Tuning a minibinder against FeoA

The target was the iron transporter FeoA from Paraclostridium.

Target sequence: MSVNKLSIGSSGIVDYIFGENDFTRRLLALGCIEGTKITVKKIAPLGDPIIVNFRGFDIALRKKEAEYIKIK

Starting binder: MSLEEKLEAAKRFAQALAEAMQREQGGINTEGIEVKIMEPGIFRFRISGFMFAFDFDARDIWVAAPPGLSIREIEEYEATADETTEAFFKELDQ

Predicted structure:
Amino acid sequence: MSVNKLSIGSSGIVDYIFGENDFTRRLLALGCIEGTKITVKKIAPLGDPIIVNFRGFDIALRKKEAEYIKIK
Amino acid sequence: MSLEEKLEAAKRFAQALAEAMQREQGGINTEGIEVKIMEPGIFRFRISGFMFAFDFDARDIWVAAPPGLSIREIEEYEATADETTEAFFKELDQ
């Protein structure tokens, strides 16, 4: 299941981030790794961006980017 | 550029970004910014409760905001970061 499938206010535990690319490396650098709790805080009216919180930080994700974050 | 040269550039970038954030939104402490190397070419730093991942080779920046900002507010900080990135590399390319 991917983060883009969570409803507002729902949380998941990161299982892995799909891909070995610039997005994956940047997200890992910010501390979003396997075992991190991630919560969907807000979703813009058009479904993009999706605001997620992890470790006390909010990040705006494109819907496509949220698809790469797999939750347990 | 060597990793050392990219690190020094990233330090200048972080300072420029903090100053831009203070100018545009206010409430930013522009002193004492520490830049960490996460991978060759990817640098992490904090500015006043924000965390940034700066990818030198991709010329791109990711913004992690403190909680409580609206989508519009986060987008405004992202715009400042993008504009700073564009200006920084325009100067660097000269």

Every structure and outcome here was predicted by computation, and none was measured in an experiment.

The first candidate, Leu69→Tyr, ranked worse than the starting binder, which remained the baseline. This loop residue hydrogen-bonded to the target's Lys42 through its backbone either way, so the ring added no contact. Elsewhere, binder Trp62 lost contact with target Glu65, though the cause of the drop was unclear.

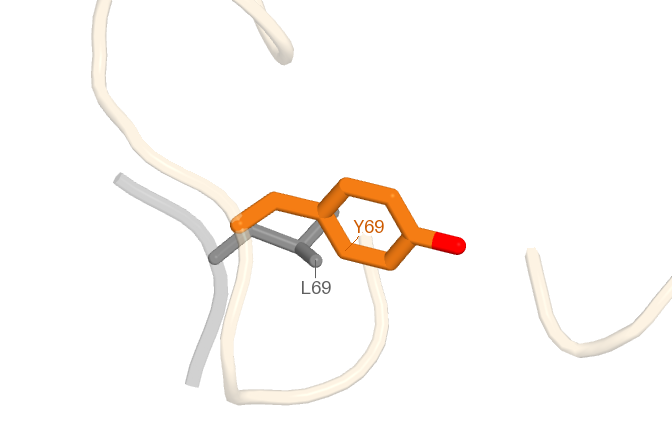
Leu69→Tyr, with the old side chain gray and the new one orange; target residues, blue in the close-ups, are too distant to appear here. The close-ups each come from a single predicted structure, whose polar contacts are dashed; the text goes by what most predictions agree on, which may be fewer bonds.

Arg44→Met was predicted to be severely damaging. The arginine, on the binder's second strand, had hydrogen-bonded to the backbone of target Ala29, and the mutant could not be placed reliably. Methionine's side chain cannot make that bond, which may have mattered in this baseline.

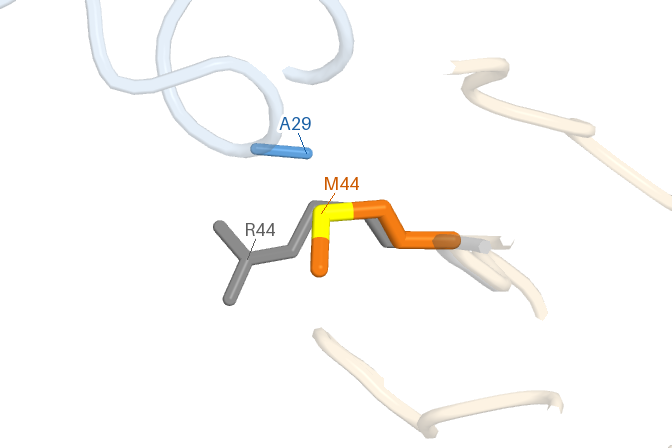
Arg44→Met beside the target's Ala29.

Glu39→Thr + Trp62→Val ranked better and became the baseline. On the first strand, Thr39 gave up a salt bridge to target Arg25. On the fourth, Trp62 had spread across the target's Phe23, Arg26, Leu30, Ile59, Leu61 and Glu65, whereas valine kept only Arg26, Leu30 and Ile59. Binder Ala53 now reached target Arg26, and binder Ala58 reached target Asp22. A smaller side chain may have let the sheet settle closer, although neither mutation was tested alone.

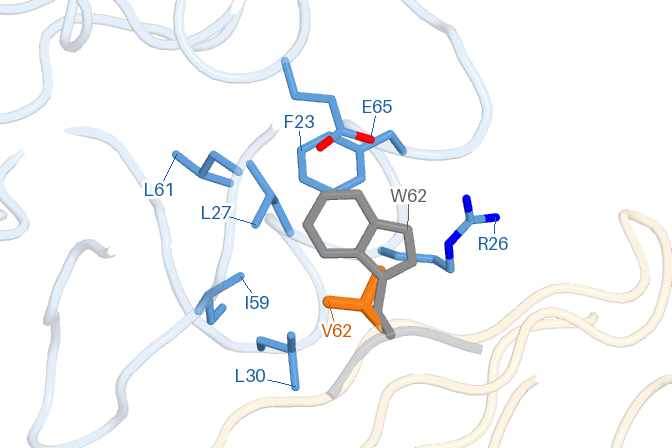
Trp62→Val among target residues including Phe23, Arg26, Leu30 and Ile59.

Ile61→Val + Arg72→Glu was predicted to be tolerated, but brought no gain and was not kept. Either residue at position 61 only grazed target Arg26, and position 72, in the binder's second helix, had no lasting target contact. Binder Arg44 came near the similarly charged target Arg55 without evident cost.

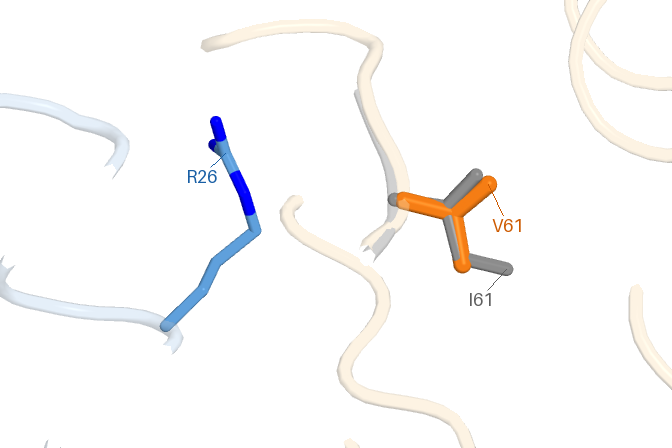
Ile61→Val near the target's Arg26.

Glu75→Gln ranked about level, leaving the baseline unchanged. Both side chains merely brushed target Pro49 from the second helix, suggesting that this charge mattered little.

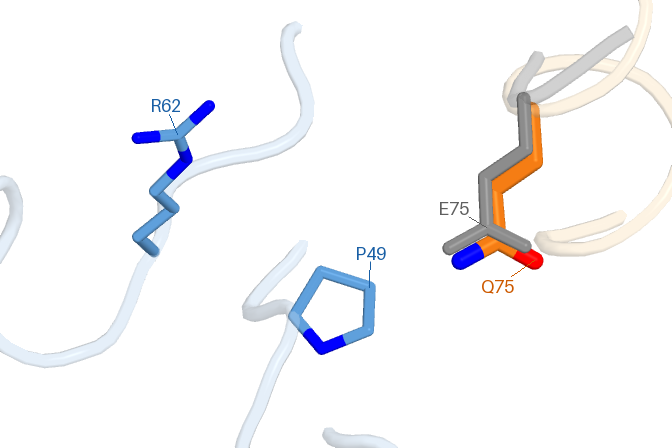
Glu75→Gln with the target's Pro49 and Arg62.

Ile42→Tyr + Ala65→His ranked worse. On the second strand, Tyr42 still lay against target Arg25 and added a hydrogen bond to it. On the fourth, His65 kept the backbone hydrogen bond with target Asp58 and added packing there. However, binder Met38 lost target Ala29, and binder Ile71 lost target Pro49. The extra bulk may have made local contacts at the expense of the wider fit.

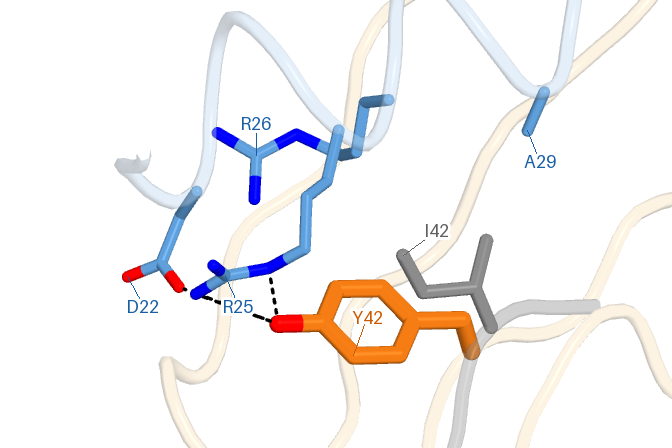
Ile42→Tyr with the target's Asp22, Arg25, Arg26 and Ala29.

Thr39→Glu + Arg46→Phe was predicted to be advantageous, and both mutations were carried forward. The restored glutamate made only glancing contact with target Arg25. On the second strand, Phe46 rested against target Phe57, which the arginine had hardly reached. Pairing aromatic rings buries nonpolar surface and plausibly helped, but its share could not be separated from the glutamate's. Binder Ala64 lost target Leu30, and binder Arg44 lost its bond to target Ala29, so that bond was apparently dispensable here.

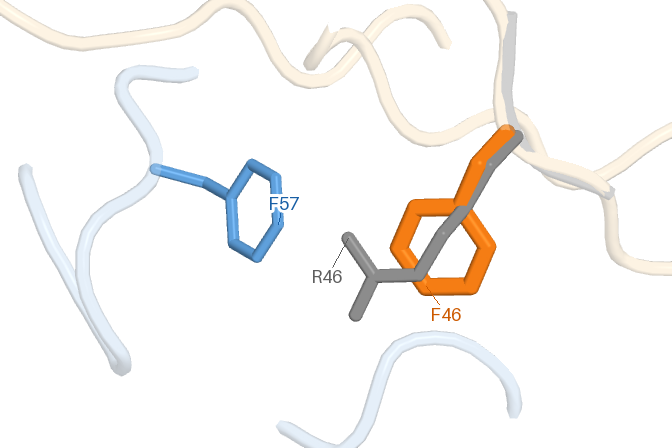
Arg46→Phe beside the target's Phe57.

Met38→Leu + Pro66→Thr ranked far worse, with no dependable model of the complex. Met38, on the first strand, had leaned on target Ala29, while the loop residue Pro66 had skimmed target Gly56 and Asp58. Leucine's shorter reach or the loss of proline's rigidity could have been responsible.

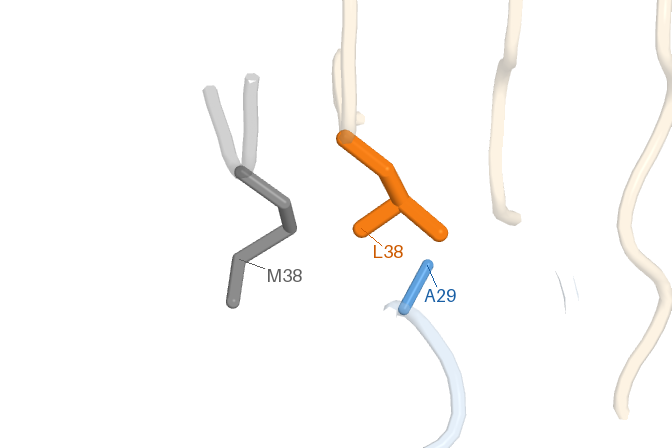
Met38→Leu next to the target's Ala29.

Asp60→Asn + Ile71→Val was predicted to be damaging. Neutral Asn60, on the fourth strand, stayed against target Arg26 but forfeited the salt bridge. In the second helix, Val71 retained the target's Lys42, Pro49 and Ile51 but no longer reached its Ala44. Each conservative mutation removed an interaction, and either loss might explain the result.

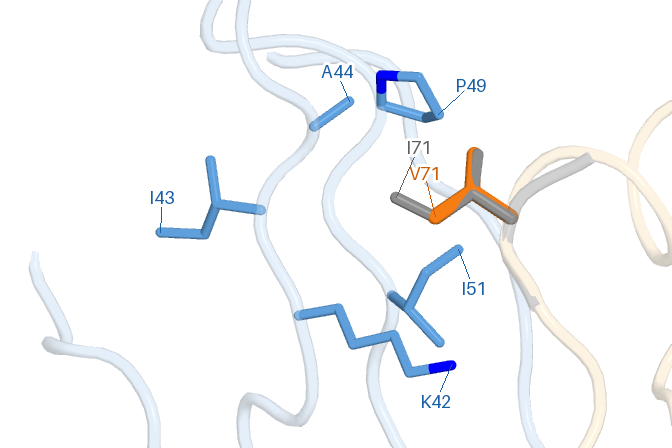
Ile71→Val among the target's Lys42, Ile43, Ala44, Pro49 and Ile51.

Val62→Thr ranked far better and became the new baseline. Threonine preserved the packing against target Arg26 and Leu30, let go of target Ile59, and gained a hydrogen bond to that same Arg26. It has nearly valine's shape and the same liking for strands, with a hydroxyl replacing a methyl. This mutation stood alone, so the gain was its own, probably because a compact polar side chain suited the boundary between charged and hydrophobic target surface.

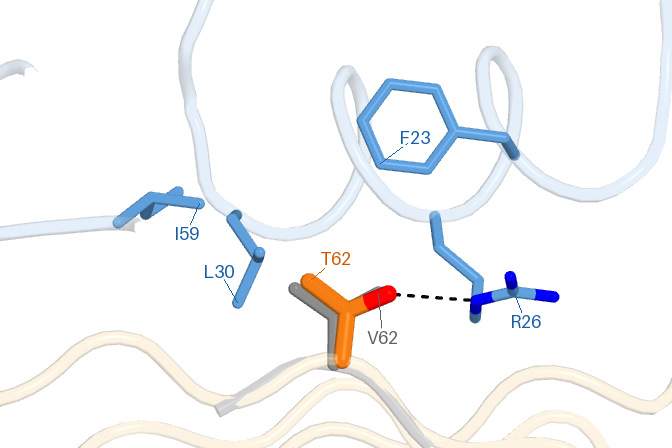
Val62→Thr with the target's Phe23, Arg26, Leu30 and Ile59.

Phe46→Ile + Ala64→Asn ranked worse. Ile46 lost the contact with target Phe57. On the fourth strand, Ala64 had sat against target Phe57 and Ile59, and asparagine traded the latter for target Leu30. A new backbone hydrogen bond from binder Gly68 to target Asp58 did not compensate. Removing a ring and introducing an amide may both have been poor matches for this nonpolar patch.

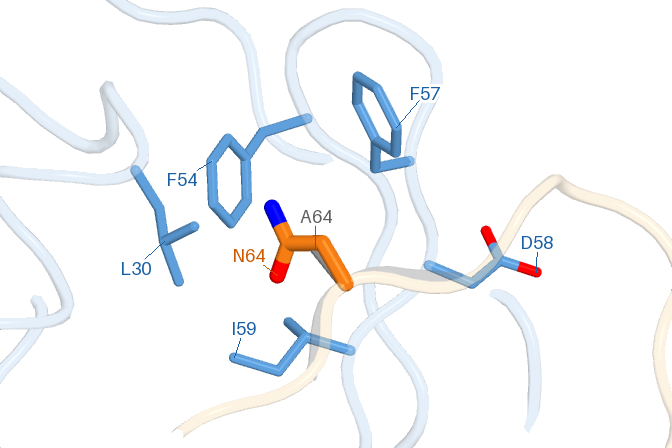
Ala64→Asn with target residues including Leu30, Phe57 and Ile59.

Ala53→Asp + Glu78→Tyr was predicted to be highly damaging, and the binder's placement became uncertain. Ala53, on the third strand, had nestled against target Arg26 and Leu30, whereas Glu78, in the second helix, had scarcely met target Ala60. Forcing a charge into the alanine's snug site seemed the likelier problem, though the pair left that unproven.

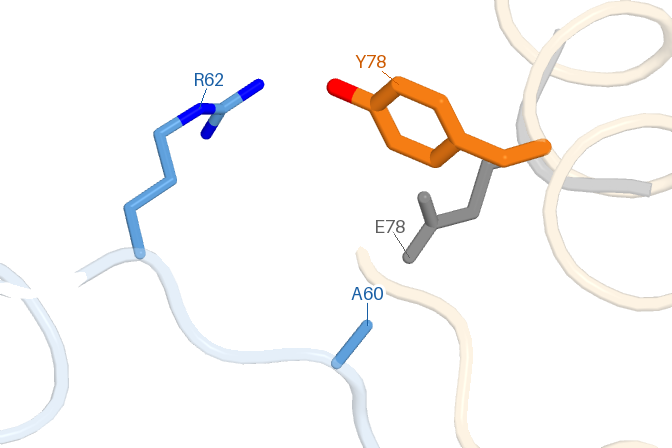
Glu78→Tyr, overlaid on the baseline's pose, near the target's Ala60 and Arg62.

Met38→Tyr + Asp60→Tyr ranked far worse. Tyr38 kept target Ala29 and added target Leu28, while Tyr60 touched target Arg26 without the former salt bridge. Both candidates that replaced Asp60 fell back, hinting that its charge mattered, although each carried another mutation.

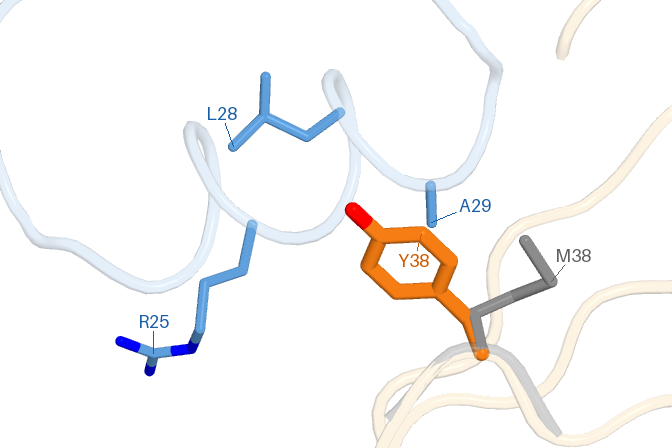
Met38→Tyr alongside the target's Arg25, Leu28 and Ala29.

For Gly49→Val + Asp55→Tyr, the predicted damage was large, and no convincing complex emerged. Asp55, on the third strand, had formed a salt bridge with target Arg26 despite lying near the negative target Asp22. Gly49 had made faint contact with target Phe57 from a loop. Tyrosine removed the charge, and valine may have strained a turn that relied on glycine's flexibility.

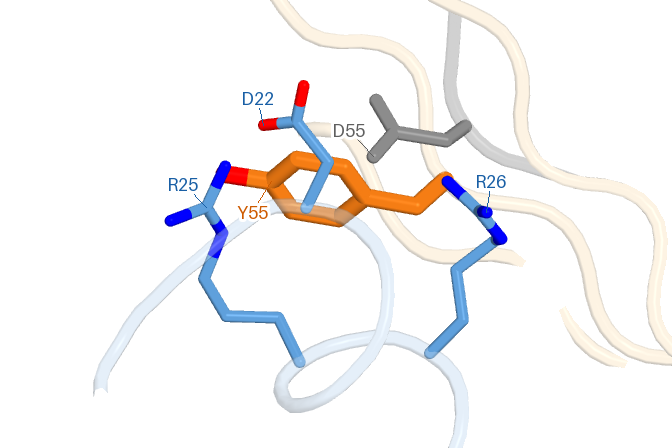
Asp55→Tyr, overlaid on the baseline's pose, with the target's Asp22, Arg25 and Arg26.

On its own, Ala65→Arg ranked far worse. The backbone hydrogen bond with target Asp58 survived, but target Ile59 now touched binder Thr62 instead of Ala64, and binder Ile71 lost target Pro49. That last contact had also vanished in the His65 candidate, suggesting that large side chains here shifted the binder's seating.

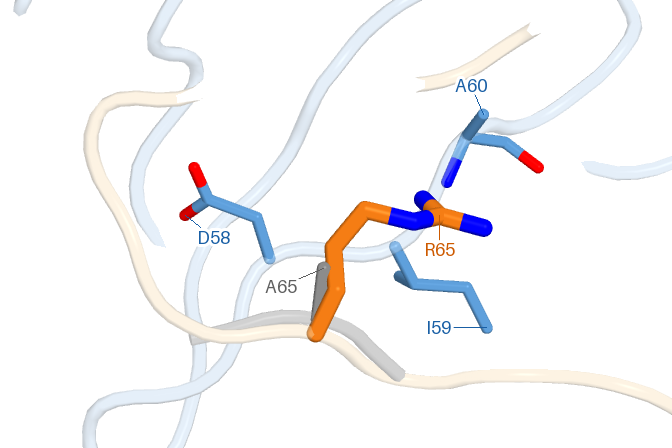
Ala65→Arg by the target's Asp58, Ile59 and Ala60.

Ile42→Asp + Met51→Phe was predicted to be very damaging, leaving no trustworthy bound arrangement. Ile42 had lain along target Arg25, and Met51, on the third strand, had spanned target Leu30 and Phe57. Aspartate is a poor strand former, and a rigid ring may not have fitted where flexible methionine did.

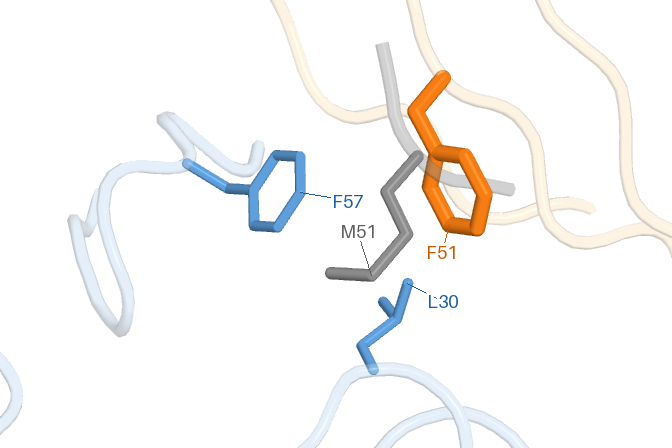
Met51→Phe with the target's Leu30 and Phe57.

The best design overall was the Val62→Thr candidate, which ranked far better than the start and had a confidently predicted interface. With Glu39 restored, its net mutations were Arg46→Phe + Trp62→Thr.

Final binder: MSLEEKLEAAKRFAQALAEAMQREQGGINTEGIEVKIMEPGIFRFFISGFMFAFDFDARDITVAAPPGLSIREIEEYEATADETTEAFFKELDQ

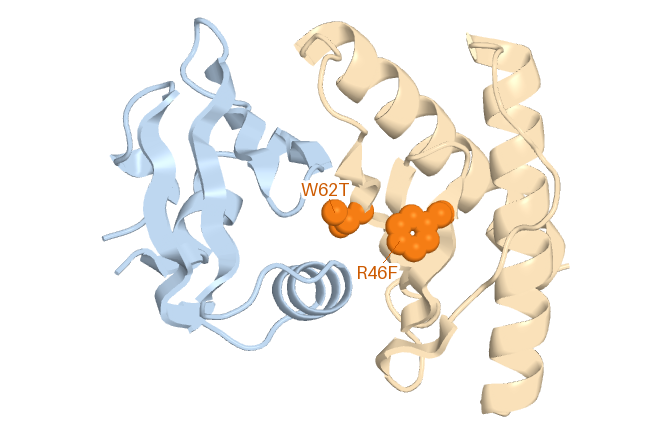
The final complex, with the target pale blue, the binder pale orange and the side chains that differ from the start as orange spheres.

On FeoA's helical surface, the predictions favored surrounding target Arg26 with acidic residues at binder positions 55 and 60 and a compact hydrogen-bonding residue at 62, where threonine clearly beat valine. Nearby, binder Glu39 and Ile42 met target Arg25, and binder Met38 covered target Ala29. Over the target's hydrophobic Leu30, Phe57 and Ile59, the favored binder offered an aromatic ring at 46, flexible methionine at 51 and small alanines at 53 and 64. Backbone hydrogen bonds from binder Ala65 and Leu69, plus isoleucines at 71 and 74 against target Ile51, completed the interface.

The predictions disfavored arginine at binder position 65, tyrosine at 69 and methionine at 44. Less directly, the paired mutations argued against removing the acids around target Arg26, adding charge or polarity to the snug nonpolar sites, or using bulk simply to gain contacts.